# Side-chain changes in a minibinder against a bacterial transcriptional repressor

The target is a bacterial transcriptional repressor.

Target sequence: MHSHNHEKEQQQADSPADPVFDSLRKRGHRVTAQRELILQIFRDLPHGQHLSAEELHGALVERGSSVSLATAYRTLKLLTSMGLLRELDFAEGHKHYELKQDDLPHQHIICTRCNSTLEFEDHFLEEAGQKIGARYNFDVVDAQFKIFGLCPDCRKLSR

Starting binder sequence: MTRARRLLERLRRLNEEREAAVRAGDPEQKELEKRALRVMARILNLVEEGRASEEEIELAKEPFKEFRRIDYEARRAEAAAQ

The two are predicted to dock like this:
Amino acid sequence: MHSHNHEKEQQQADSPADPVFDSLRKRGHRVTAQRELILQIFRDLPHGQHLSAEELHGALVERGSSVSLATAYRTLKLLTSMGLLRELDFAEGHKHYELKQDDLPHQHIICTRCNSTLEFEDHFLEEAGQKIGARYNFDVVDAQFKIFGLCPDCRKLSR
Amino acid sequence: MTRARRLLERLRRLNEEREAAVRAGDPEQKELEKRALRVMARILNLVEEGRASEEEIELAKEPFKEFRRIDYEARRAEAAAQ
Repeated sequence: MHSHNHEKEQQQADSPADPVFDSLRKRGHRVTAQRELILQIFRDLPHGQHLSAEELHGALVERGSSVSLATAYRTLKLLTSMGLLRELDFAEGHKHYELKQDDLPHQHIICTRCNSTLEFEDHFLEEAGQKIGARYNFDVVDAQFKIFGLCPDCRKLSR
Repeated sequence: MTRARRLLERLRRLNEEREAAVRAGDPEQKELEKRALRVMARILNLVEEGRASEEEIELAKEPFKEFRRIDYEARRAEAAAQ
């Protein structure tokens, strides 16, 4: 006769009176909501824009999230490893993240004085990355070309 | 079937449905986007908790890339309608 165990399992599964189980479930929903919010922030980011971990963290705090900077950074690295985001190394040493777009890698021209960034796409640069990868028998998952210089405004100031 | 594989399968189906809705100009694509983002967030939780195998993490890359491609298509379609 197994109705005894069946009833006990049903009562435990249906009971909202287990505060430990309820607390764990609520924490799981909050973590999912936080990651969904991160994905939405990048979805809504204007094309060609990018965020540092600090900037993402600030946007999350503005929206009422209690996520730590360390957690935001871990999520960014995870999304990069999954192929949704592209990690950018800028001259200031902090990493920035952008939504990884389709076929052409988005290339960047960066002002070394003010960090203003101009985005461009170049088919020949993408082809060069694939050819170099093939030459060395790499399966290319990303290729980034960066140009560092002075923007027009900073060129005026430098003289 | 593991929870990770069920979520990946659901994400693949949501991507297919959303792509069709985007191409048809069907506003349901916005609800499908929301559902896909939630499934993606759940997959990320499993990966960070160590509850997704290396094979499952690799399998997730394609549907995440597919979501991005469809989302770009949807944003272009919205811009053209303005």

All structures and shifts in binding described here are computed predictions, and none has been measured.

## 1. F67W

The F67W variant's engagement with the target is predicted to intensify. F67, in binder helix 3, has no consistent partner, whereas W67 lies against target R43. The larger indole ring probably reaches the arginine and offers it a broad aromatic face. This variant becomes the baseline.

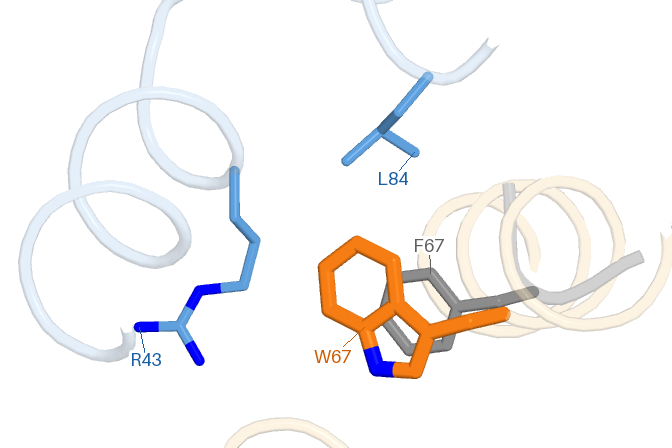
F67W beside target R43 and L84, with the old side chain gray, the new one orange and target residues blue. Throughout, dashed lines are the polar contacts of just the one model drawn; the text goes by what most predictions agree on, which may be fewer bonds.

## 2. A60V

Computed for A60V: essentially unaltered binding. In helix 3, alanine only grazes target M82. Valine makes fuller contact, and binder V47 also meets M82, but the added nonpolar contact brings no evident benefit. The baseline stands.

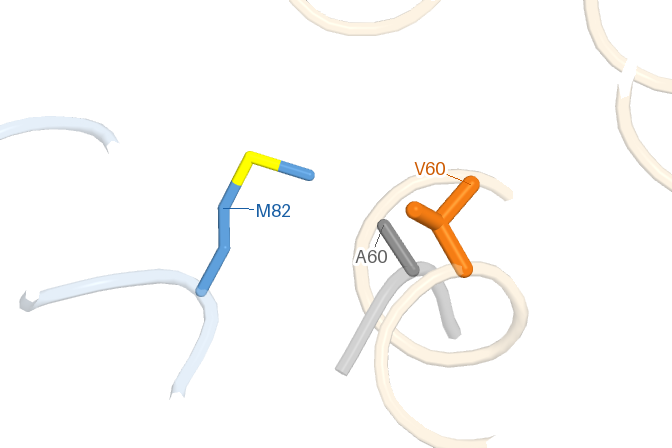
A60V with target M82.

## 3. A60V+F64M

Relative to the baseline, A60V+F64M sharply lowers predicted affinity. No reliable bound arrangement emerges. In the baseline, F64 of helix 3 rests on target M82 and L84. Since A60V alone is tolerated, the likelier cause is the exchange of this rigid ring for flexible methionine, although F64M is not tested alone. Neither change is kept.

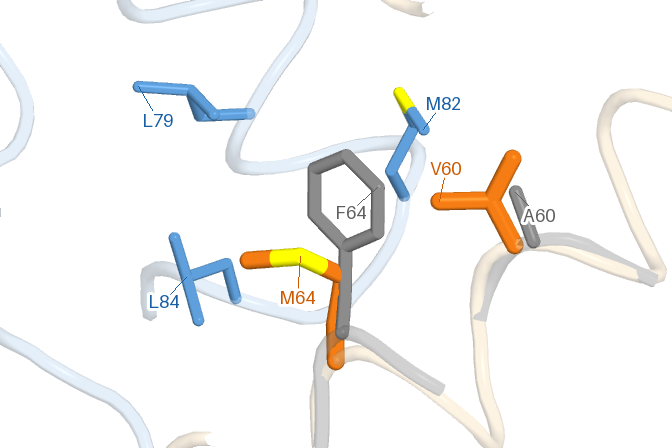
F64M and A60V overlaid on the earlier design's pose, with target L79, M82 and L84.

## 4. R42Q+R75K

The R42Q+R75K variant is expected to engage the target more strongly. Position 42 in helix 2 skims target T32 before and after, and position 75 in helix 3 keeps its hydrogen bond to the backbone of target R43. Elsewhere, binder L37 gains contact with R43 and binder F64 with target L79, while binder D71 no longer lies against R43.

Removing a positive charge may suit this arginine-rich target surface, but the contacts offer no clear explanation and neither change can be credited alone. Both enter the baseline.

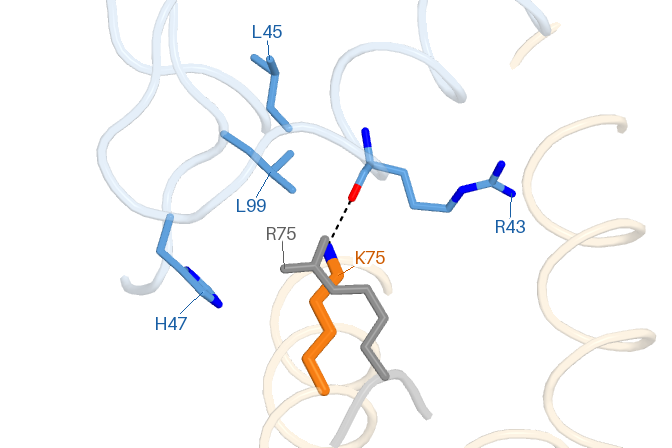
R75K with target R43, L45, H47 and L99.

## 5. L44K

Computed for L44K: much weaker binding. L44, in helix 2, sits against target L78 and L79, and with lysine the complex cannot be modelled with confidence. Burying a charge among these leucines is probably too costly. L44 stays.

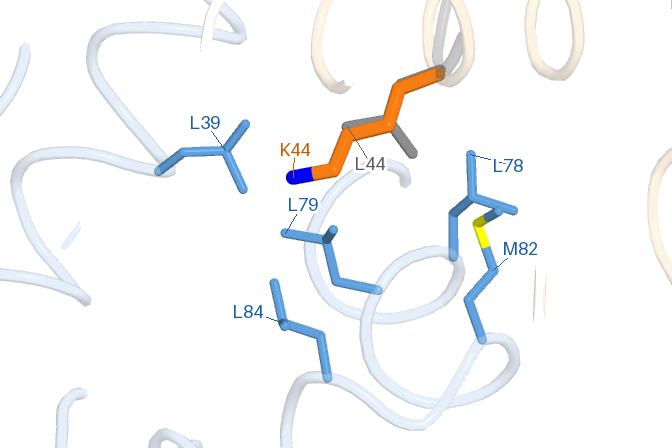
L44K overlaid on the earlier design's pose, with target L39, L78, L79, M82 and L84.

## 6. L44M

L44M leaves predicted affinity near the baseline. Methionine preserves the contacts with target L78 and L79 and extends to target R35 and L39, while binder L37 loses touch with target R43. The site appears to accept another nonpolar chain of similar size, without preferring it. The change is not adopted.

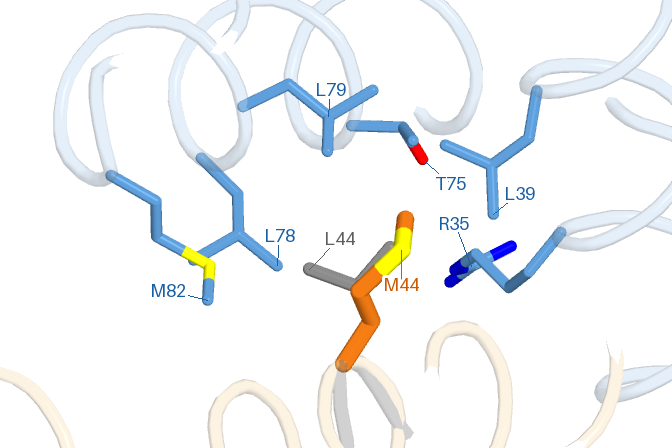
L44M with target R35, L39, T75, L78, L79 and M82.

## 7. L44Q+Y72F

Modelled engagement of the L44Q+Y72F variant falls steeply. No dependable pose is found. Glutamine puts a polar amide where L44 meets target L78 and L79, and Y72F strips the hydroxyl from a helix 3 residue that touches target Q101. A need for nonpolar character at position 44 would fit the lysine and methionine results, but Y72F may contribute. Both changes are discarded.

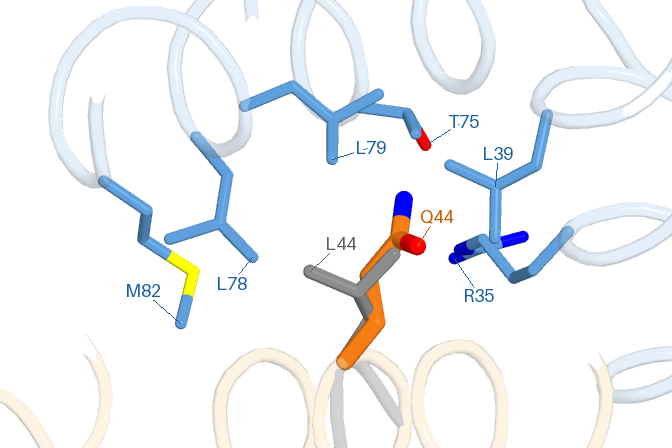
L44Q overlaid on the earlier design's pose, with target R35, L39, T75, L78, L79 and M82.

## 8. E48D

Computed for E48D: about the same binding. E48, in helix 2, forms a salt bridge with target R35. Aspartate pairs with both R35 and target R74, while binder F64 loses contact with target L79. Either acid seems adequate beside these arginines, and the baseline retains E48.

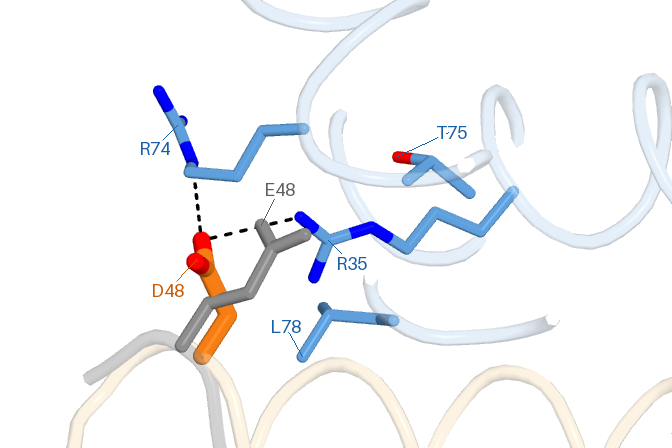
E48D with target R35, R74, T75 and L78.

## 9. R38Y

Against the baseline, R38Y is predicted to hold affinity roughly level. This helix 2 position trades a salt bridge with target E36 for tyrosine contact with target T32. The new contact may offset the loss, or the bridge may contribute little. R38 remains.

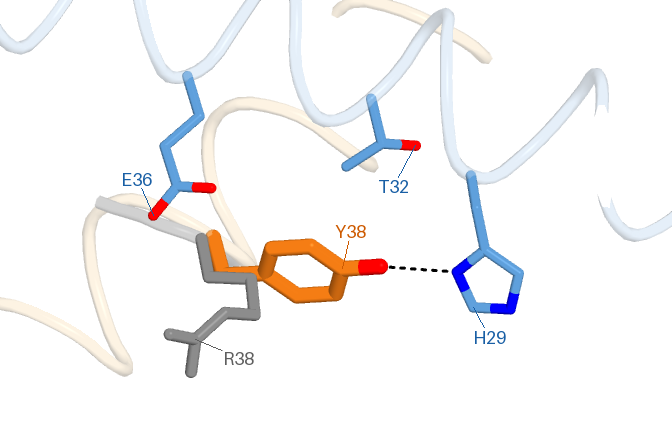
R38Y with target H29, T32 and E36.

## 10. W67F

The W67F variant's computed engagement fades markedly. Restoring phenylalanine leaves position 67 without a stable partner in place of target R43. Binder D71 regains contact with R43, but binder L37, F64 and R68 lose theirs with target R43, L79 and Q101, respectively. The reversal supports the first variant and suggests that the indole also steadies neighboring contacts. W67 is retained.

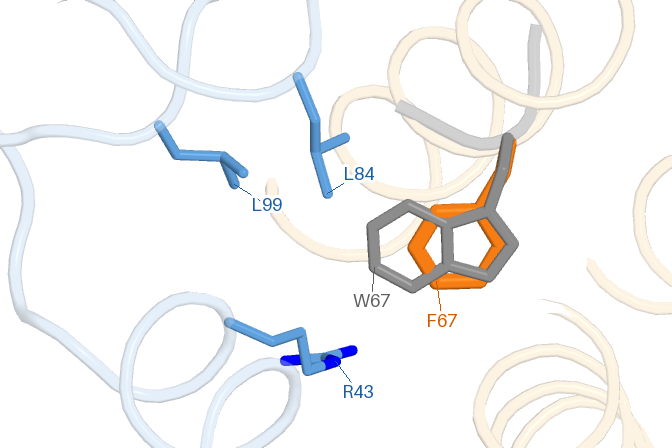
W67F with target R43, L84 and L99.

## 11. A41Y

Computed for A41Y: far weaker binding. A41, in helix 2, nestles against target T32, R35 and E36, whereas tyrosine touches E36 and target L39. Binder L37 loses target L39 and R43, and binder E33 no longer rests against R43. Binder D71 gains a salt bridge with R43 and binder V47 reaches target M82, but binder K75 comes near the like-charged R43. The ring is probably too bulky for the helix to seat closely, and A41 is kept.

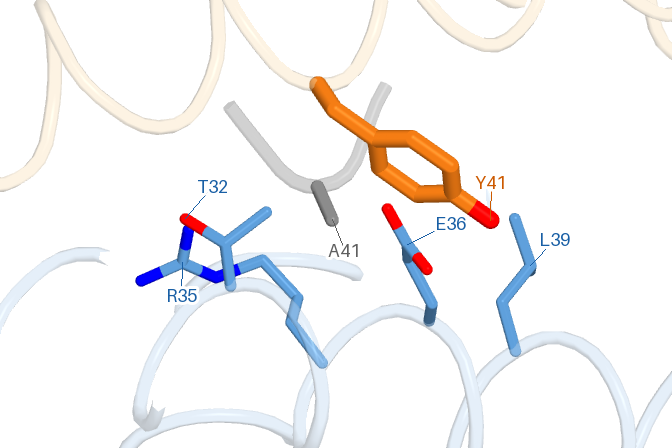
A41Y with target T32, R35, E36 and L39.

## 12. L37I

L37I keeps modelled affinity close to the baseline. In helix 2, isoleucine maintains leucine's contacts with target L39 and R43 and adds target E36. Nonpolar bulk appears to matter more here than the position of the branch. The baseline is unchanged.

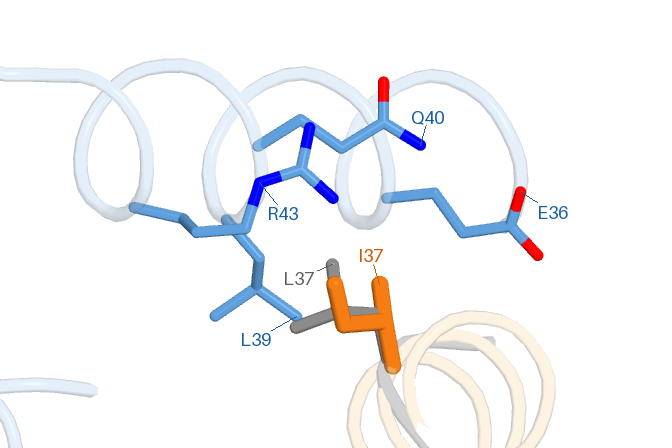
L37I with target E36, L39, Q40 and R43.

## 13. K34R

The K34R variant's engagement is predicted to remain steady. Both side chains carry a positive charge and only brush target E36, so this helix 2 position seems peripheral. The change is not carried forward.

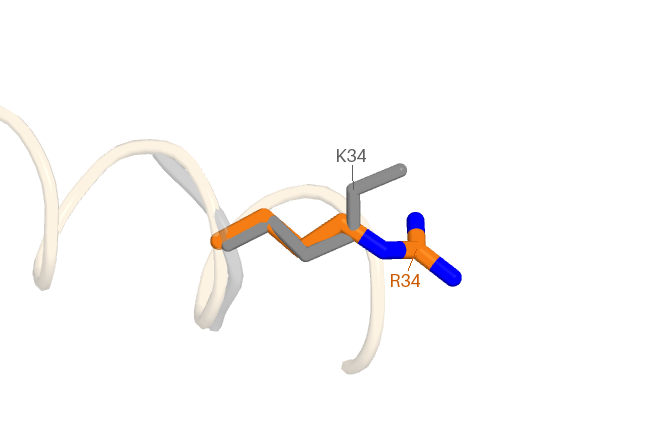
K34R, with no target residue near enough to be drawn.

## 14. L37K+E48I

Computed for L37K+E48I: greatly weakened binding. The binder adopts a different pose. K37 has no lasting contact where leucine met target L39 and R43, and I48 touches target R35 but cannot form the salt bridge. A charge beside L39 and R43 and the loss of the acid are both plausible causes, which this variant cannot separate. Neither change is kept.

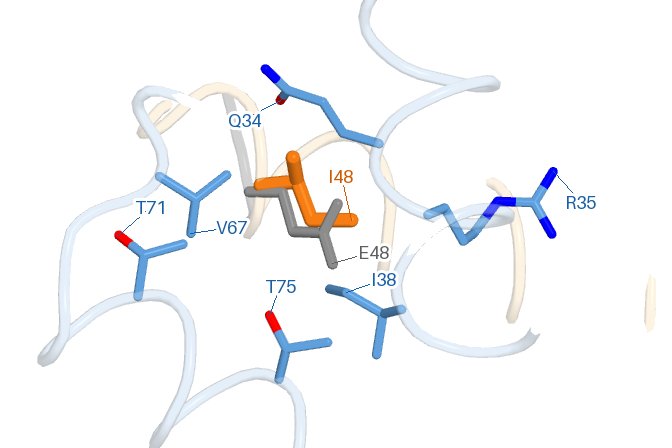
E48I, with the old binder overlaid on the new pose, near target Q34, R35, I38, V67, T71 and T75.

## 15. L37Q

Compared with the baseline, L37Q lowers predicted affinity. Glutamine hydrogen-bonds to target Q40 but gives up leucine's contacts with target L39 and R43. Binder D71 gains a salt bridge with R43, while binder R18 approaches that like charge and binder F64 loses target L79. As isoleucine is tolerated, the hydrogen bond seems a poor substitute for nonpolar contact. L37 stays.

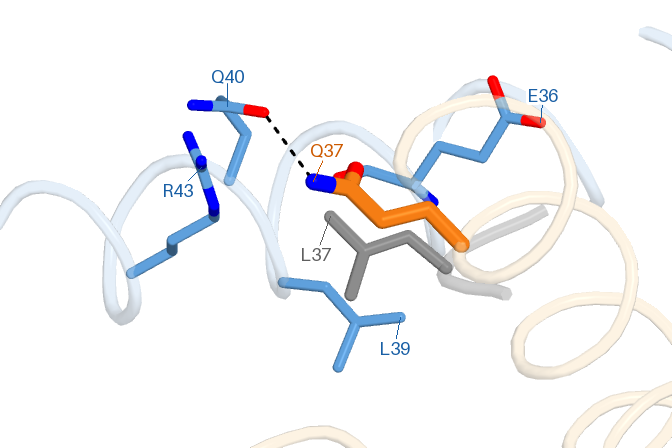
L37Q with target E36, L39, Q40 and R43.

## 16. K61I

The K61I variant's modelled engagement with the target strengthens. K61, in helix 3, touches only target M82, whereas isoleucine covers M82, G83 and L84. Binder V47 and I57 also close on M82. An uncharged, branched side chain probably suits this hydrophobic patch better. Several costs accompany it: binder F64 loses target L79 and M82, binder L37 loses target R43, and binder R18 moves near R43's positive charge. The change joins the baseline.

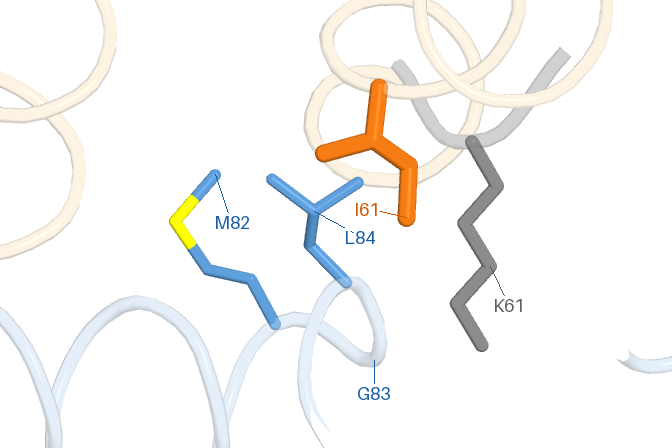
K61I, with the old binder overlaid on the new pose, near target M82, G83 and L84.

## Final design and target preferences

The best design is R42Q+K61I+F67W+R75K. It has a confidently modelled interface and is predicted to bind far better than the starting binder.

Final binder sequence: MTRARRLLERLRRLNEEREAAVRAGDPEQKELEKRALRVMAQILNLVEEGRASEEEIELAIEPFKEWRRIDYEAKRAEAAAQ

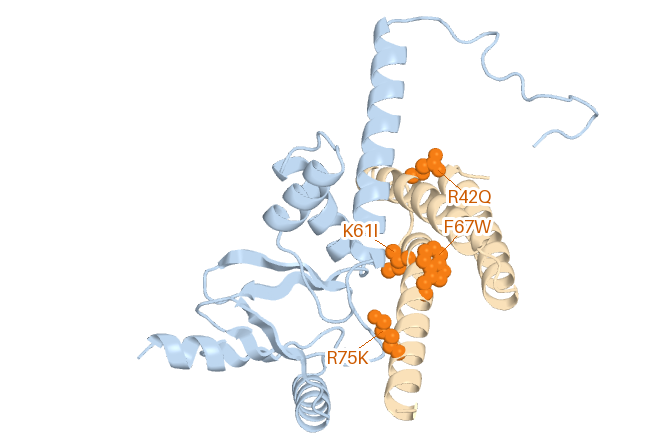
The final complex, with the target pale blue, the binder pale orange and side chains that differ from the start as orange spheres.

The predictions favor nonpolar side chains from binder helices 2 and 3 over the hydrophobic surface formed by target L39, L78, L79, M82 and L84. Binder position 44 takes leucine or methionine, position 37 takes leucine or isoleucine, and position 61 prefers isoleucine to lysine. F64, which finally contacts target L39, F42, R43, L84 and L99, is probably best left aromatic. Alanine suits the close approach of binder position 41 to target T32, R35 and E36.

Among the target's arginines, R43 favors tryptophan at binder position 67 and forms salt bridges with binder E33 and D71. Target R35 and R74 accept either acid at binder position 48, though the need for that charge is not tested in isolation. Binder Q42 and K75 are supported only as a pair, and positions 34, 38 and 60 tolerate the changes tried.

The predictions argue against charged or polar residues at binder positions 37 and 44, a bulky ring at 41 and a return to phenylalanine at 67. Additional contacts alone do not reliably improve modelled binding.